Binder variants against an HTH marR-type domain-containing protein

Target sequence: MISESATLGALVRHLIECLDGEVEKSYEAQGLAWRPRYTPVLRALMELGPASIKTVALKIGISHSAVSQTVSQMTREGLVELRKGDDGRERILVLTAKTQVMVPELQRHWLAVNAAADQLDAELSAPLSSIVREALAALDARRFGERISAAAASLPSRDRE

Starting minibinder, 85 residues: SLSEEEREERVQRNLLQSFFFVVFPEEYEKMRKRARREHGSDLFSEEQLKELIKKVKREKPEAEEVLKKILEGASGEEFERLKKV

The two are predicted to dock like this:
């Protein structure tokens, strides 16, 4: 149980679980073999066309290894394939026909998910999405590590005897 | 910078091109090299897309239903012409 004293990180992780858990159930209810973590990869490939894992990772803004893990799962489910590229050395990620057929229905579903998120924002004292955008901008301007270091320097020194 | 309509058209074109990469990987690569030579881009021209659509209908009729669904999801003057091929 998340207590009233839970850290910011714990609260955010719990919120993500609540959102993604219900989005996963909503895909199941529509008969779509899809998971929320696949969506950034699909969106990247829709914008880029066939592309390497490195290029997709740069587009999404997450690590190569995180994309590789997602791609491995998607490959096992027949949603993407890795093919040899132009020179035969680079592996190129491409959406399978199975996924390409799913895109219109996925896009329709995303509209519903986005509308639900908008309703949640409207129920709160301030839109959560706006606050998250502000937090991300602040962290881009001054990394959280710097904030930790400054706070640590302000802590009381150990008492001297 | 690209308008929202221009971005949507790129996405629709990339989805169709990804389909052709799956169905005709060798022909896709030939078309991509041609696009680079002629237009400086990996995006296929309308003529290249028409050629590939005709090739699907001729050589891969079992894939035609998937092609139809992808085209049904696309809008714009170019894609309306492609649907008629």
């Amino acid at each position: 149980m998340i207590s009233e004293s839970a850290t910011l990180g714990a609260l955010v992780r719990h919120l993500i679980e609540c959102l993604d858990g219900e989005v996963e159930k909503s895909y199941e209810a529509q008969g779509l073999a899809w998971r929320p973590r696949y969506t950034p990869v699909l969106r990247a490939l829709m914008e880029l066309g066939p592309a390497s894992i490195k290029t997709v990772a740069l587009k999404i803004g997450i690590s190569h290894s995180a994309v590789s893990q997602t791609v491995s799962q998607m490959t096992r489910e027949g949603l993407v394939e890795l093919r040899k590229g132009d020179d035969g050395r680079e592996r190129i990620l491409v959406l399978t026909a199975k996924t390409q057929v799913m895109v219109p229905e996925l896009q329709r579903h995303w509209l519903a998910v986005n509308a639900a998120a908008d309703q949640l924002d409207a129920e709160l004292s301030a839109p959560l999405s706006s606050i998250v955008r502000e937090a991300l901008a602040a962290l881009d301007a001054r990394r959280f590590g710097e904030r930790i270091s400054a706070a640590a320097a302000s802590l009381p020194s150990r008492d001297r005897e | 910078s690209l308008s929202e309509e221009e971005r949507e058209e790129r996405v629709q074109r990339n989805l169709l091109q990804s389909f052709f990469f799956v169905v005709f990987p060798e022909e896709y690569e030939k078309m991509r090299k041609r696009a680079r030579r002629e237009h400086g881009s990996d995006l296929f021209s309308e003529e290249q897309l028409k050629e590939l659509i005709k090739k699907v209908k001729r050589e891969k009729p079992e894939a035609e239903e998937v092609l139809k669904k992808i085209l049904e999801g696309a809008s714009g003057e170019e894609f309306e012409r492609l649907k008629k091929v």

The site on this marR-type protein combined nonpolar side chains (Met46, Pro50, Ile92, Val94, Val101, Val103) with polar Gln100 and charged Glu47, Arg83 and Asp86. Binder helix 1 made most of the contacts, while helix 2 faced target Asp86 and helix 4 lay against target Gln100 and Val101. All structures and binding effects here were computed, not measured.

Predicted binding after P25Y+I70H was worse than that of the starting design, which remained the incumbent. Binder Pro25 had grazed target Arg83, and binder Ile70 had rested against target Gln100. The candidate could not be placed reliably on the target, so its contacts offered no explanation.

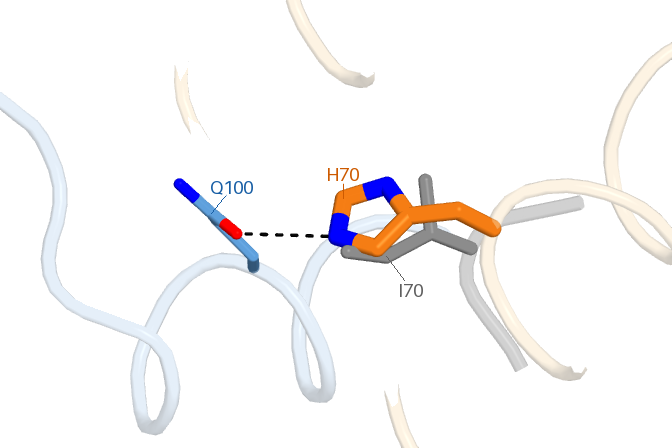
I70H beside target Gln100, with the old side chain gray, the new one orange and the target blue. The close-ups each come from a single predicted structure, whose polar contacts are dashed; the text counts only contacts that most of the models share.

S18T+Y28I left modelled binding about as it was and was not kept. Binder Ser18 had skimmed target Gly49, Pro50, Val94 and Gln100, whereas threonine settled against Gln100. Binder Ile28 lost the tyrosine's faint contact with target Pro50, which binder Arg32 now met. These small exchanges may have balanced out.

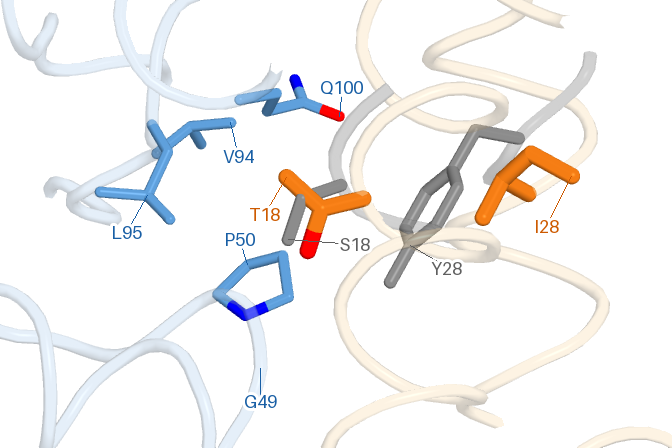
S18T+Y28I near target Gly49, Pro50, Val94 and Gln100.

With S18N+I70V, predicted binding was greatly enhanced, and this candidate became the incumbent. Binder Asn18 reached further than serine, lying against target Leu95 and Gln100 and hydrogen bonding to Gln100 and the Leu95 backbone. The backbone of binder Leu15 also gained a hydrogen bond to Gln100, while binder Val70 kept the contact isoleucine had made. The new bonds plausibly helped, although neither replacement was tested alone.

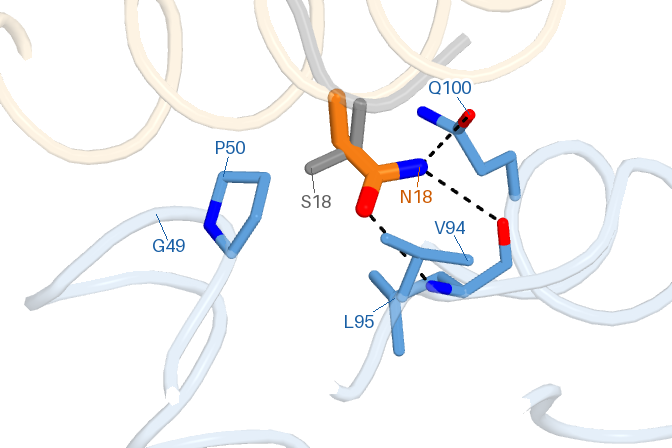
S18N among target Pro50, Val94, Leu95 and Gln100.

Per the model, N14K+N18S severely impaired recognition of the target. Binder Asn14 had hydrogen bonded to the backbone of target Met46 and Glu47 and touched Gly49, and binder Asn18 had bonded to target Leu95 and Gln100. No dependable bound structure emerged, perhaps because both amide anchors were removed together.

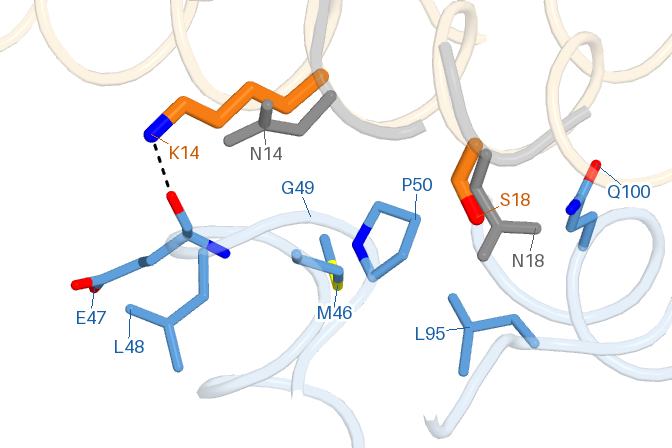
N14K+N18S with target Met46, Glu47, Leu95 and Gln100.

For the V11R+N18S candidate, computed binding deteriorated sharply. Binder Arg11 kept valine's contact with target Met46 and added a salt bridge to Glu47, but binder Ser18 lacked the asparagine's hydrogen bonds. Binder Leu15 also lost its contact with Met46 and its bond to target Gln100. The new charge pair apparently could not cover those losses.

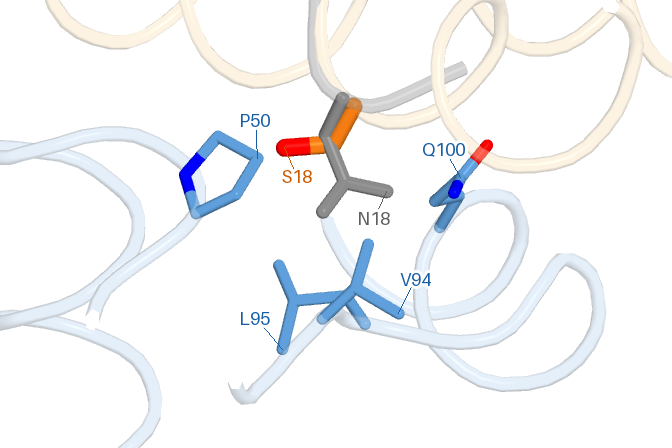
N18S beside target Pro50, Val94, Leu95 and Gln100.

Predicted binding after R7Y+V66F was on par with that of the incumbent, which stayed. At binder position 7, a salt bridge to target Glu47 gave way to a hydrogen bond and packing. Binder Phe66 reached target Val101 as well as Ala97, but binder Lys69 and Val70 came away from target Val101 and Gln100. The rings seemed to redistribute contact without improving it.

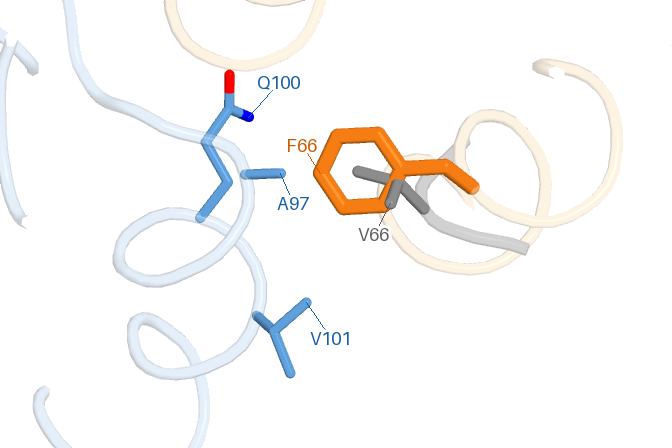
V66F near target Ala97, Gln100 and Val101.

V11L+N14W weakened modelled binding greatly. Binder Val11 had leaned on target Met46, with binder Asn14 bonded to the backbone alongside. The candidate had no reliable placement, but a bulky indole would be unlikely to reproduce the small amide's hydrogen bonds.

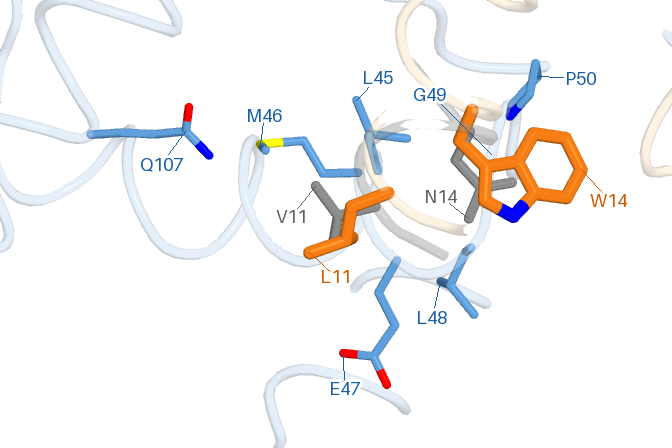
V11L+N14W with target Met46, Glu47, Leu48 and Gly49.

With R7E+F19R, predicted binding was much diminished. Binder Glu7 lost the salt bridge to target Glu47, a like charge, and found no steady partner. Binder Arg19 lay against target Gln100 and bonded to it, where Phe19 had used only its backbone. Meanwhile binder Asn18 lost Gln100 and binder Leu15 lost target Val103, so the arginine may have displaced more useful interactions.

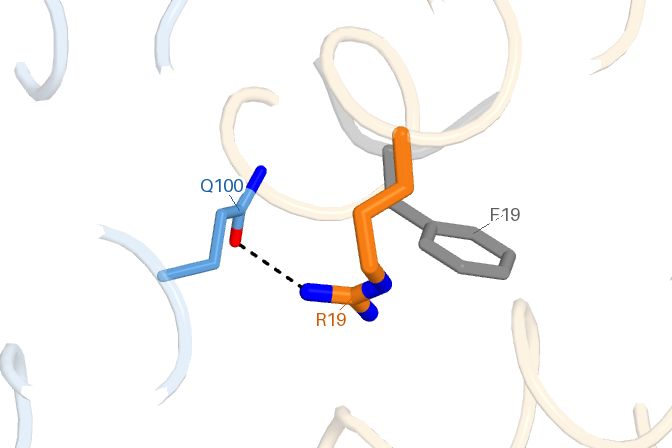
F19R beside target Gln100.

Per the model, L15R+F21N strongly impaired recognition. Binder Leu15 had sat against target Met46 and Val103, and binder Phe21 had covered target Pro50, Ile92 and Val94. Putting polar groups on both nonpolar patches probably cost hydrophobic burial, though the resulting structure was too uncertain to show it.

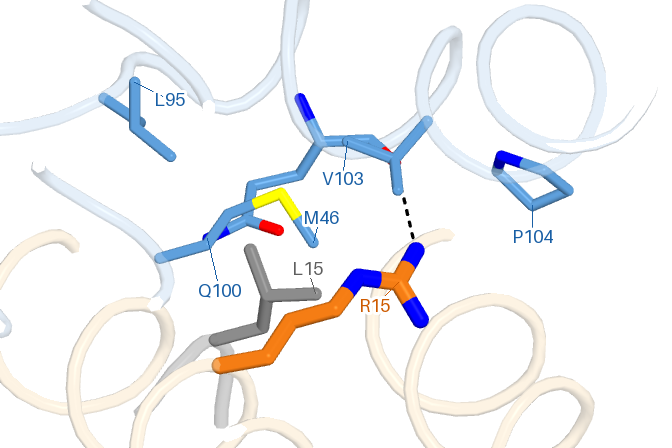
L15R among target Met46, Gln100 and Val103.

For the N18I+E29L candidate, computed binding improved, and both replacements were carried forward. Binder Ile18 gave up the asparagine's hydrogen bonds and nestled among target Leu45, Gly49, Pro50, Val94 and Leu95, a largely nonpolar surface suited to a branched hydrocarbon. Binder Leu29 still touched target Asp86, without glutamate's like charge, and binder Tyr28 gained contact with target Pro50. Better burial, relief of repulsion or both could have accounted for the gain.

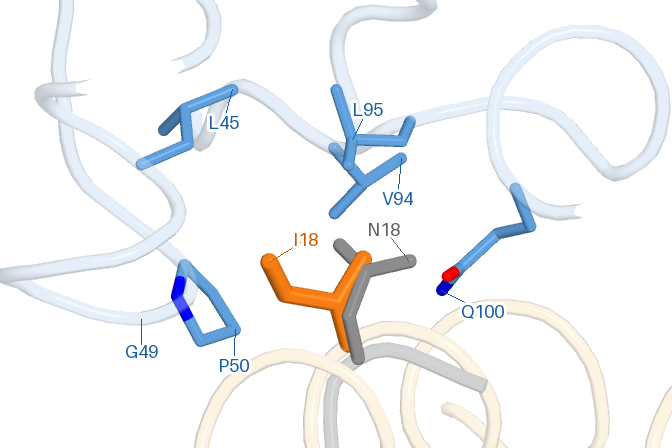
N18I among target Leu45, Gly49, Pro50, Val94 and Leu95.

Predicted binding after V11I+V22A was better than that of the incumbent, which this candidate replaced. Binder Ile11 extended valine's contact with target Met46 to Glu47. Binder Ala22 kept both the contact with target Val94 and the backbone hydrogen bond to target Arg83, and binder Pro25 now rested on Arg83. The smaller alanine may have allowed a closer approach, but its effect was not separated from the isoleucine's.

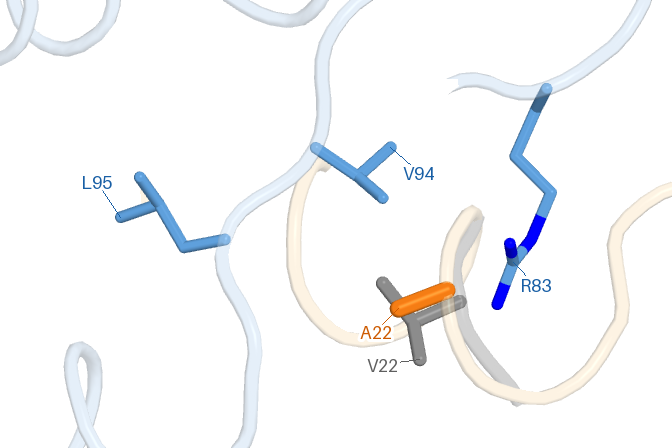
V22A near target Arg83, Val94 and Leu95.

R10Y+L15R weakened modelled binding. Binder Tyr10 bonded to the backbone of target Glu47, a residue Arg10 had only brushed. Binder Arg15 added hydrogen bonds to target Gln100 and still met Val103, but lost leucine's contact with Met46, while binder Ile11 parted from Glu47. The extra bonds apparently did not repay the lost packing and the cost of shielding a charge from water.

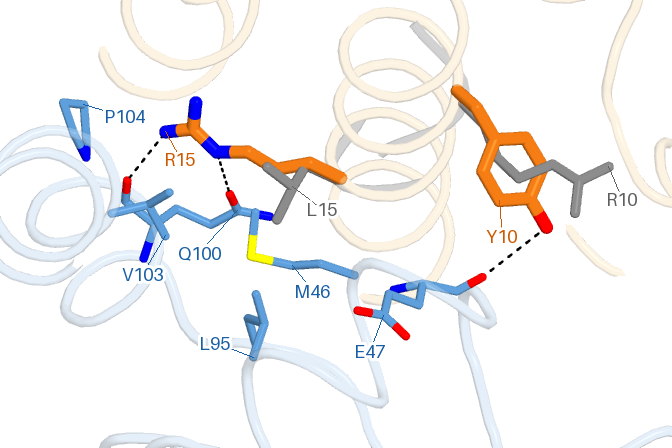
R10Y+L15R with target Met46, Glu47, Gln100 and Val103.

With I11S+L29E, predicted binding was diminished. Binder Ser11 touched target Met46 but no longer Glu47. Binder Leu29 had lain against target Gly85, whereas glutamate put a negative charge back beside Asp86, and binder Pro25 lost target Arg83. Reduced packing and renewed repulsion were both plausible causes.

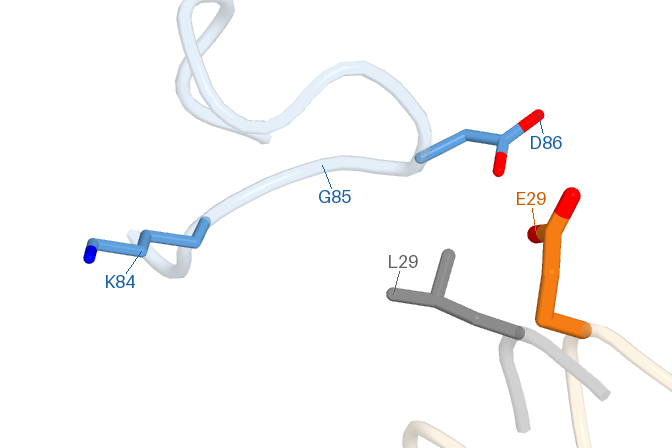
L29E beside target Lys84, Gly85 and Asp86.

Per the model, N14K+A22E badly impaired recognition. The candidate removed the binder amide that held the backbone of target Met46 and Glu47, and introduced a charge where binder Ala22 had met target Val94. Either could have hurt, and there was no trustworthy complex to distinguish them.

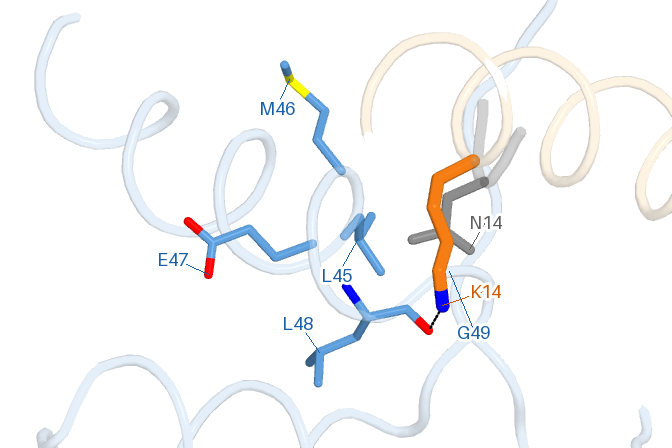
N14K near target Met46, Glu47, Leu48 and Gly49.

For the I11Y+F21Q candidate, computed binding deteriorated steeply. Binder Ile11 had fitted against target Met46 and Glu47, and binder Phe21 had spanned target Pro50, Arg83, Ile92 and Val94. The new placement was uncertain, so lost aromatic packing at 21 and excess bulk at 11 remained conjectures.

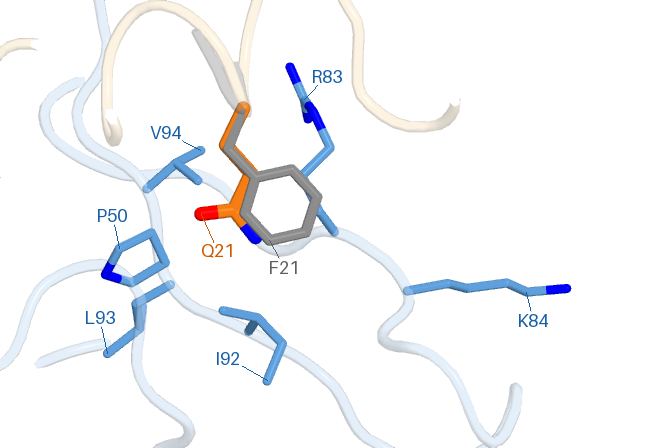
F21Q laid onto the incumbent's pose, with target Pro50, Arg83, Ile92 and Val94.

Predicted binding after N14K+F21Y was far worse than that of the incumbent. Binder Tyr21 kept the phenylalanine's contacts and added a hydrogen bond to the backbone of target Lys84. Binder Lys14 bonded to the backbone of target Leu48 instead of Met46 and Glu47, and binder Ile11 lost Glu47. Suspicion fell on the lysine, since every candidate lacking Asn14 fared far worse, though each carried a second replacement.

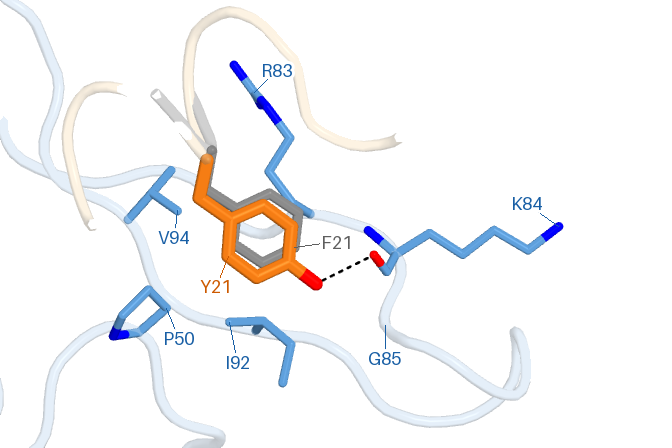
F21Y among target Pro50, Arg83, Lys84, Ile92 and Val94.

The best design overall carried V11I+S18I+V22A+E29L+I70V relative to the start. It was predicted to bind far better than the start, with a confidently modelled interface.

Final sequence: SLSEEEREERIQRNLLQIFFFAVFPEEYLKMRKRARREHGSDLFSEEQLKELIKKVKREKPEAEEVLKKVLEGASGEEFERLKKV

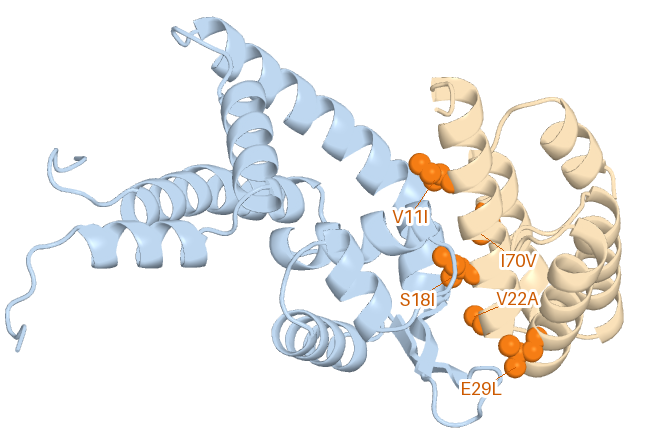
The final complex, with the target pale blue, the binder pale orange and side chains that differ from the start as orange spheres.

The predictions favored an interface carried by binder helix 1, with the caveat that replacements were always judged in pairs. They favored asparagine at 14 to bond with the backbone of target Met46 and Glu47, leucine at 15 against target Met46 and Val103, and phenylalanine at 21 over target Pro50, Ile92 and Val94. Binder position 18 did well with a hydrogen-bonding asparagine, and the best designs filled it with isoleucine. Isoleucine at 11 and a small alanine at 22 completed that face.

At the edges, the favored design paired binder Arg7 with target Glu47 and binder Arg32 and Arg36 with target Asp86, keeping binder position 29 uncharged. The predictions disfavored candidates with glutamate at binder positions 7, 22 or 29, lysine or tryptophan at 14, arginine at 15 or 19, or an amide at 21. Added polar contacts did not rescue candidates that disturbed Asn14 or the packing of Leu15.